# Exploring substitutions in a nanobody against a DUF1801 protein

The target was a DUF1801 domain-containing protein from a Chloroflexota bacterium: MSDPVGEAVGDLAVELAEAIEGVASSLDPRPSRGSSDGATVWSIGGSPIASLFAASASFRVGPEIGAAARNTPDAAASPLGRDWVAFSPPRLDGHALDRLVAWFGAAYRRAR

The starting nanobody, numbered sequentially rather than by an antibody scheme, was: EVQLVESGGGLVQAGGSLRLSCVASGIDVGSYYLAWYRQPPGNERDWVATIFREYIKYADSVKGRFTVSRDNAKNTLYLQMNSLEPEDTATYYCWDPFYDIWGQGTLVTVSS

Modelled complex:
Amino acid sequence: MSDPVGEAVGDLAVELAEAIEGVASSLDPRPSRGSSDGATVWSIGGSPIASLFAASASFRVGPEIGAAARNTPDAAASPLGRDWVAFSPPRLDGHALDRLVAWFGAAYRRAR
Amino acid sequence: EVQLVESGGGLVQAGGSLRLSCVASGIDVGSYYLAWYRQPPGNERDWVATIFREYIKYADSVKGRFTVSRDNAKNTLYLQMNSLEPEDTATYYCWDPFYDIWGQGTLVTVSS
Repeated sequence: MSDPVGEAVGDLAVELAEAIEGVASSLDPRPSRGSSDGATVWSIGGSPIASLFAASASFRVGPEIGAAARNTPDAAASPLGRDWVAFSPPRLDGHALDRLVAWFGAAYRRAR
Repeated sequence: EVQLVESGGGLVQAGGSLRLSCVASGIDVGSYYLAWYRQPPGNERDWVATIFREYIKYADSVKGRFTVSRDNAKNTLYLQMNSLEPEDTATYYCWDPFYDIWGQGTLVTVSS
């Protein structure tokens, strides 16, 4: 029997990936999806704009938005750098999903 | 370009019902992420509901009383509000978090 805590984290990571890809699939140009060092990475023109590792999603929103976003619950500095925000909600409820979609949108617009 | 226009607000007695509309242009309501938020007088905006394809989530305070639906032919998102309470008094907004586009809002006043 698998660890219930480990199973819950795995389910959340799947939910996050599906949310990001669901939005990405409706965009033109569509962000390309790939892998790097255990993370799923979405890119525009070869430049990463979002990265998902386990249940932590990072978005390349720029230093201004990044600094402001870190005041949001479950958001923190990203190991990917100052122009990224890391988002690790304990659940993907509608409020958390709104935040994720808004940051992905900001990252996408910045990269285009 | 994305535009959102809310309507259907008004004065209603406690226990009553209203249906709000959000007419979208520049996006397909059936394929895009949209949310309902509300701002009670003198307070911050509160999340009400989120819809993205088959994914629909509600704030705990409105579960069982409010229902989100859409009419793709009219490109319109609806918020059916039943069993209204004075605490539901607010300006209601529809929001596209990806593009960070808000509607102008529609005022709902629930009298005791």

All structures and binding effects described here, however plausible, were computed rather than measured.

## 1. Tyr99→Arg

Tyr99→Arg, in the binder's CDR3, was expected to enhance affinity. Both side chains only grazed the target's Arg109, so the contacts did not explain the gain. This candidate became the template, the best design so far and the basis for further substitutions.

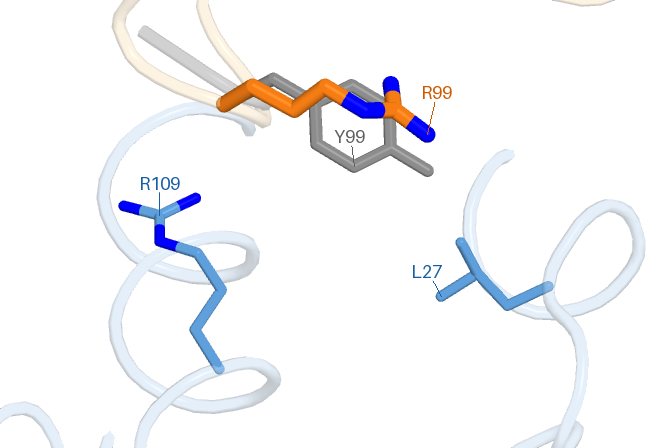
Tyr99→Arg, with the old side chain in gray, the new one in orange, and target Leu27 and Arg109 in blue. Dashes in these pictures mark polar contacts in a single prediction; the description keeps to bonds found in a majority of the models.

## 2. Ser31→Pro, Phe52→Leu and Arg99→Phe

Combining Ser31→Pro, Phe52→Leu and Arg99→Phe ranked far worse, and no reliable binding mode emerged. In the template, CDR2's Phe52 lay against target Gly22 and Val23, while Ser31 and Arg99 made little or no contact. Losing the aromatic ring was a plausible cause, though proline might also have distorted CDR1.

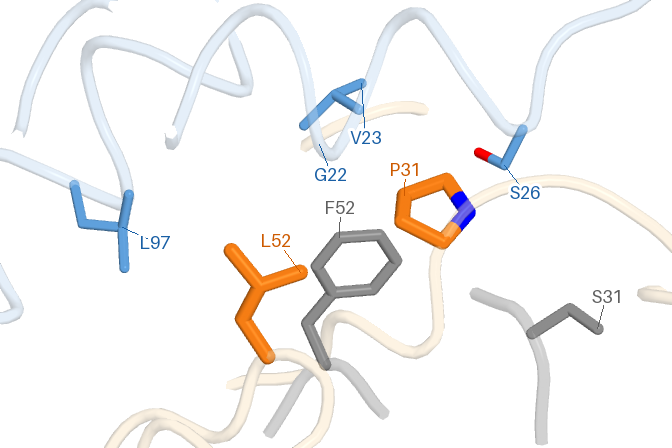
Phe52→Leu and Ser31→Pro, with target Gly22, Val23, Ser26 and Leu97.

## 3. Tyr33→Arg, Phe52→His and Phe98→Val

Together, Tyr33→Arg, Phe52→His and Phe98→Val were predicted to be severely damaging. The original aromatic residues, one from each CDR, had covered a largely hydrophobic target surface, with Phe98 reaching Val23, Leu27, Val101, Phe104, Gly105 and Tyr108. The candidate could not be placed with confidence. Smaller or more polar replacements probably suited this surface poorly, but none could be blamed individually.

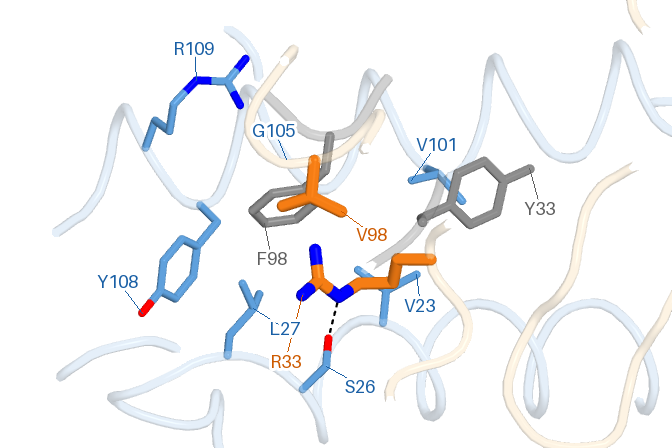
Phe98→Val and Tyr33→Arg, with target residues including Val23, Leu27, Val101 and Tyr108.

## 4. Pro97→Trp

The CDR3 substitution Pro97→Trp was expected to reduce affinity sharply. Proline had nestled against Asp98, Val101 and Ala102 on a target helix, whereas tryptophan gave no convincing complex. The site probably depended on proline's compact shape or its restraint of the loop.

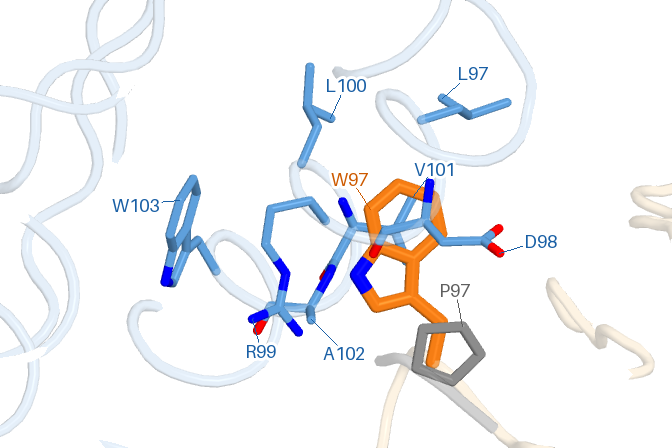
Pro97→Trp overlaid on the template's pose, with target Leu97 through Trp103.

## 5. Tyr33→Phe

With Tyr33→Phe in CDR1, the candidate ranked far worse. Tyrosine had rested on target Leu97, Asp98 and Val101 and hydrogen-bonded to Asp98's side chain and backbone. Without its hydroxyl, the binder's placement became uncertain. A ring left there may have covered the aspartate while offering it no polar partner.

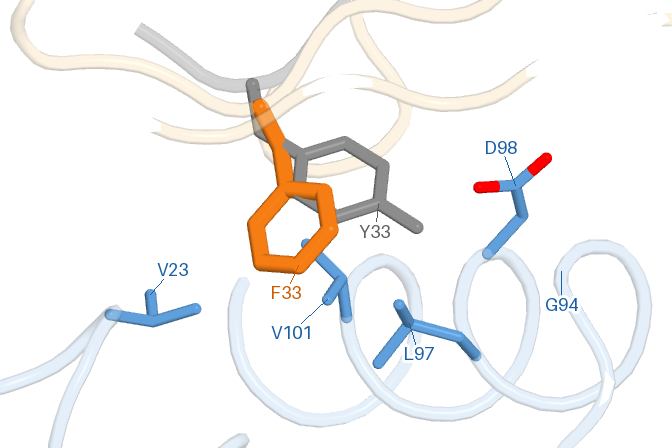
Tyr33→Phe, with target residues including Leu97, Asp98 and Val101.

## 6. Tyr32→His, Tyr55→Ser and Arg99→Phe

The set of Tyr32→His, Tyr55→Ser and Arg99→Phe was predicted to boost binding, and all three entered the template. CDR1 position 32 had no lasting contact before or after, and position 99 still only brushed target Arg109. In CDR2, serine gave up Tyr55's contact with target Leu97. These contacts offered no explanation, and the benefit could not be assigned to one substitution.

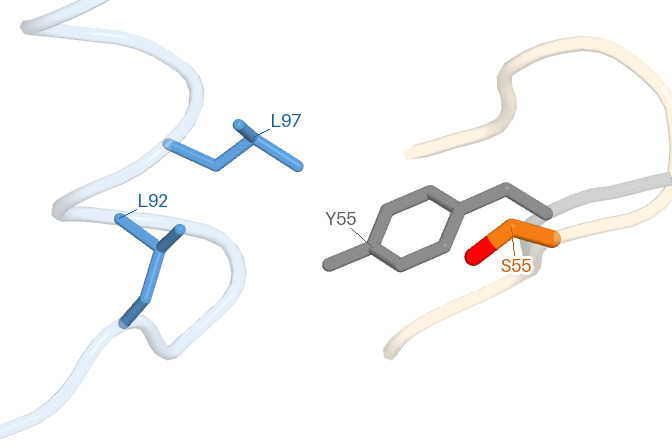
Tyr55→Ser, with target Leu92 and Leu97.

## 7. Tyr33→Gly

Tyr33→Gly was predicted to be advantageous and was carried forward. Glycine kept none of tyrosine's contacts, but the surrounding interface adjusted. Binder Thr50 gained packing and a hydrogen bond to the backbone at target Gly94, and binder Phe52 reached target Ala19, although Phe98 lost touch with target Phe104.

Removing the ring may have let CDR2 settle closer, without covering target Asp98 as phenylalanine might have done. A drastic substitution can thus fare better than a conservative one, though these two were made on different templates.

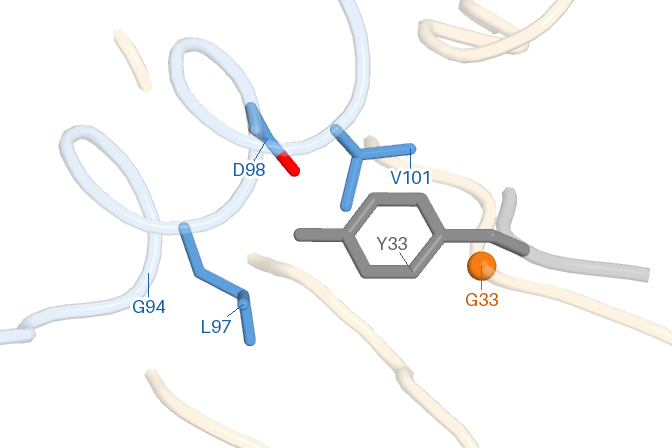
Tyr33→Gly, with target Gly94, Leu97, Asp98 and Val101.

## 8. Asp100→Gly

In CDR3, Asp100→Gly was predicted to diminish binding. Aspartate had made marginal contact with target Arg109, and glycine made no sustained contact. The substitution may have removed a useful charge attraction or made the loop too flexible.

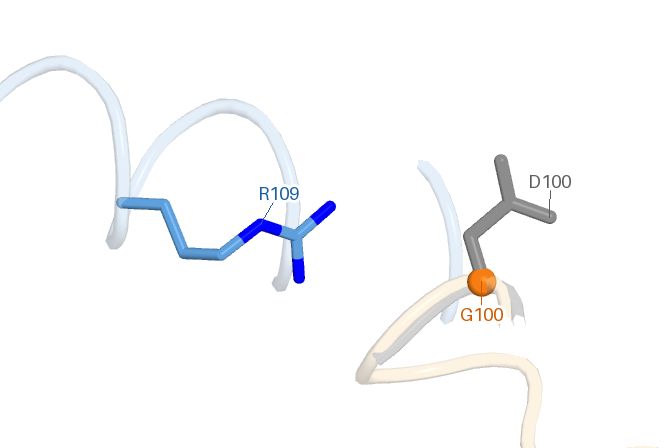
Asp100→Gly, with target Arg109.

## 9. Trp95→Ile

The candidate bearing Trp95→Ile ranked far worse than the template. At the base of CDR3, tryptophan had pressed against target Asp98 and Ala102, and isoleucine yielded no dependable model of the complex. A shorter, branched side chain probably could not replace the broad indole surface.

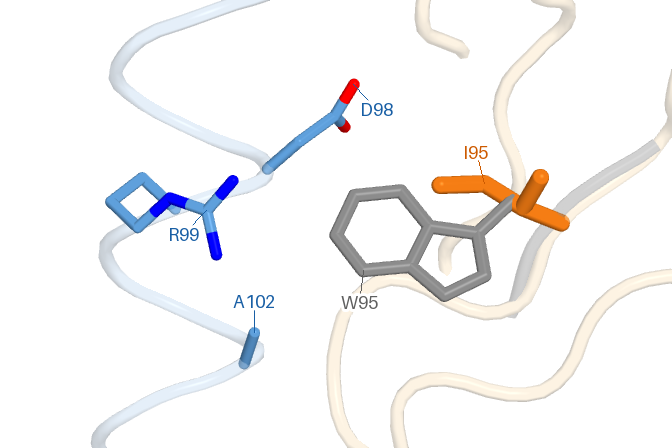
Trp95→Ile overlaid on the template's pose, with target Asp98, Arg99 and Ala102.

## 10. Phe98→Ala

Phe98→Ala was expected to reduce affinity greatly. Alanine preserved this CDR3 residue's backbone hydrogen bond to target Arg109 but lost the ring's packing against Val23, Leu27, Val101, Gly105 and Tyr108. Binder Arg53 also lost its hydrogen bond to target Gly22. A new contact between binder Phe99 and target Leu27 did not compensate, suggesting that position 98 mattered chiefly for filling the hydrophobic patch.

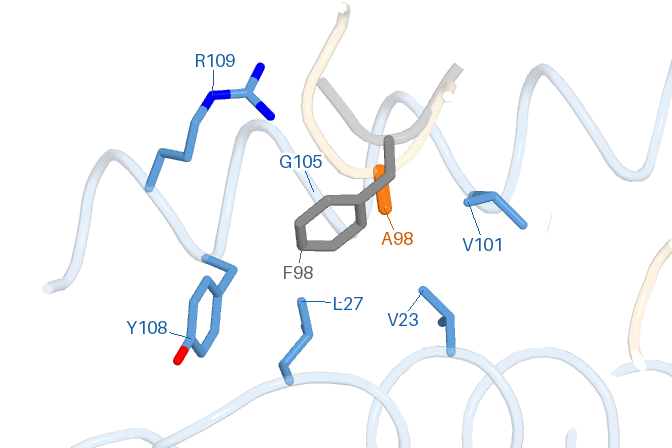
Phe98→Ala, with target Val23, Leu27, Val101, Gly105, Tyr108 and Arg109.

## 11. Thr50→His, Lys57→Thr and Pro97→Leu

Introducing Thr50→His, Lys57→Thr and Pro97→Leu was predicted to be highly damaging, leaving the binding mode unresolved. In CDR2, Thr50 had hydrogen-bonded to target Gly94 and Asp98, and Lys57 had lain along target Asp93 and Gly94. Crowding at positions 50 and 97, or loss of a positive charge near Asp93, could each have contributed.

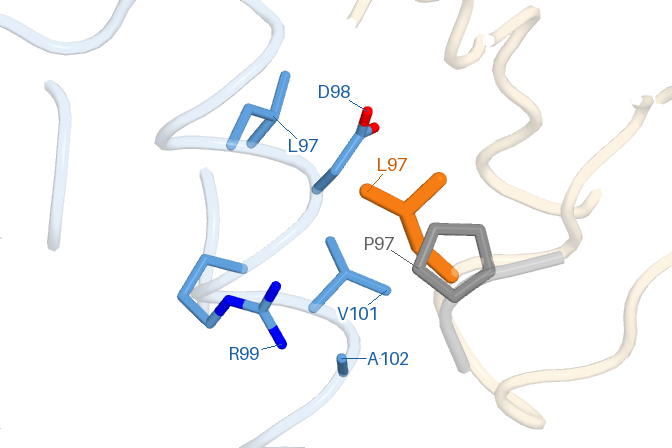
Pro97→Leu overlaid on the template's pose, with target residues including Asp98, Val101 and Ala102.

## 12. Pro97→Asp

On its own, Pro97→Asp ranked far worse. Proline's close fit against the target helix gave way to an uncertain placement. Aspartate would have brought a negative charge near target Asp98, but tryptophan had also fared badly, so the loss of proline's shape and rigidity was the more general explanation.

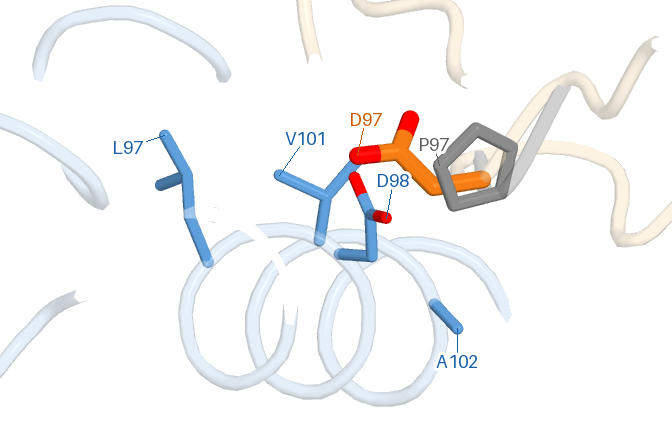
Pro97→Asp overlaid on the template's pose, with target Leu97, Asp98, Val101 and Ala102.

## 13. Phe52→Thr, Lys57→Tyr and Phe99→Asp

A candidate with Phe52→Thr, Lys57→Tyr and Phe99→Asp was predicted to diminish binding steeply and gave no trustworthy complex. By now, the template's Phe52 bridged target Ala19, Val23, Leu97 and Val101, a nonpolar patch that threonine was probably too small to cover. The other substitutions altered charge near target Asp93 and Arg109, so the causes could not be separated.

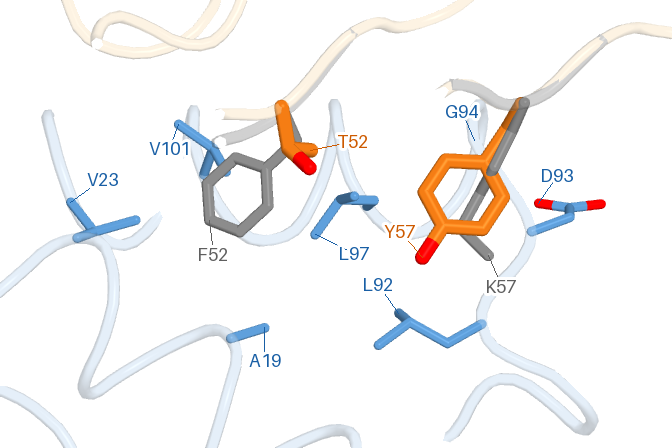
Phe52→Thr and Lys57→Tyr overlaid on the template's pose, with target residues including Ala19, Val23, Asp93 and Leu97.

## 14. Phe52→Ile

Phe52→Ile alone was expected to reduce affinity by a wide margin. Isoleucine retained contact with target Leu97 but lost Ala19, Val23 and Val101, and binder Arg53 no longer rested against target Gly22. Hydrophobicity apparently was not enough without the ring's reach and flat shape.

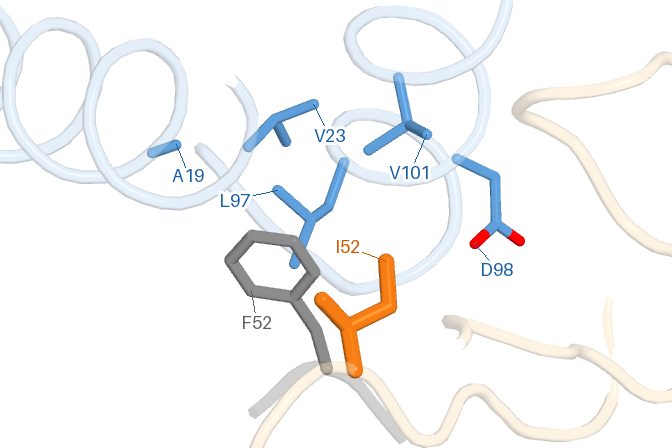
Phe52→Ile, with target Ala19, Val23, Leu97, Asp98 and Val101.

## 15. Phe99→Tyr

Phe99→Tyr, which restored the starting residue, was predicted to be tolerated, with little change in rank. Either ring only skimmed target Arg109, so the added hydroxyl seemed to have little to do. The template kept phenylalanine.

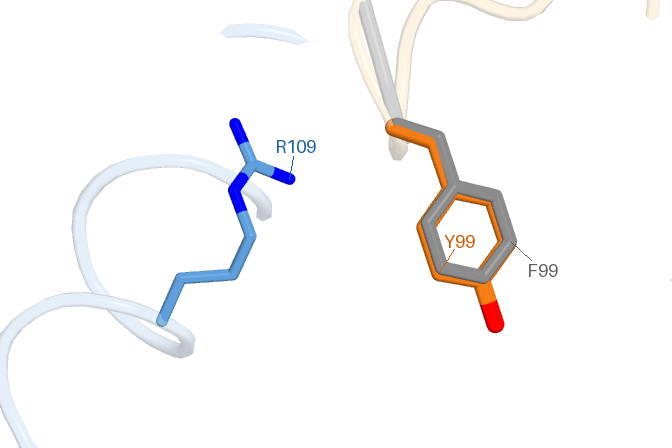
Phe99→Tyr, with target Arg109.

## 16. Ala35→Pro

Ala35→Pro, at the end of CDR1, ranked about level with the template and was not adopted. Proline sat against target Asp98, which alanine had scarcely reached, but the closer contact brought no predicted benefit.

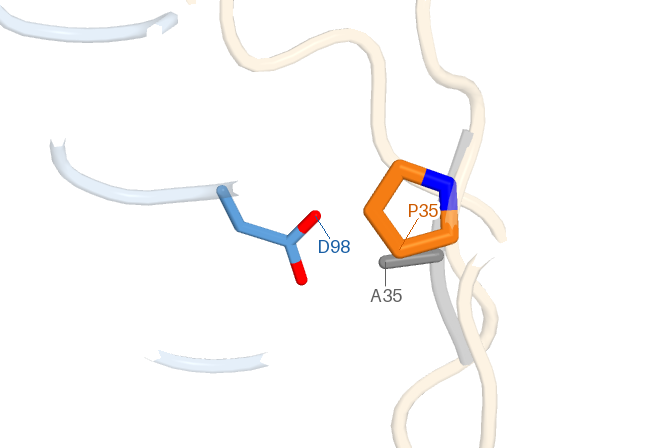
Ala35→Pro, with target Asp98.

## What the target wanted from a binder

The best design was candidate 7, which ranked far better than the start and differed from it by Tyr32→His, Tyr33→Gly, Tyr55→Ser and Tyr99→Phe.

Its sequence was: EVQLVESGGGLVQAGGSLRLSCVASGIDVGSHGLAWYRQPPGNERDWVATIFRESIKYADSVKGRFTVSRDNAKNTLYLQMNSLEPEDTATYYCWDPFFDIWGQGTLVTVSS

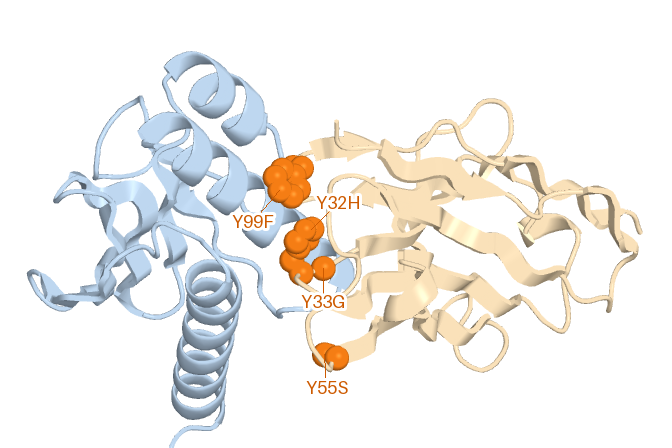
The final complex, with the target in pale blue, the binder in pale orange and the side chains that differ from the start as orange spheres.

The predictions favored aromatic rings at binder positions 52 and 98, spanning the hydrophobic surface around target Val23 and Val101. They also favored broad Trp95 and compact, rigid Pro97 against the helix bearing target Asp98 and Ala102.

Polar contacts surrounded this core. Binder Tyr37 and Thr50 hydrogen-bonded to target Asp98, and binder Arg53 to the backbone of target Gly22, while binder Trp47 and Lys57 lay against the target around Gly94. None of these was substituted alone, so their individual importance remained open.

At binder position 33, the predictions preferred glycine to tyrosine and disfavored phenylalanine, whereas peripheral position 99 accepted several side chains. They argued against trading the rings at 52, 95 or 98 for smaller aliphatic groups, putting bulk or negative charge at 97, or replacing Asp100 with glycine.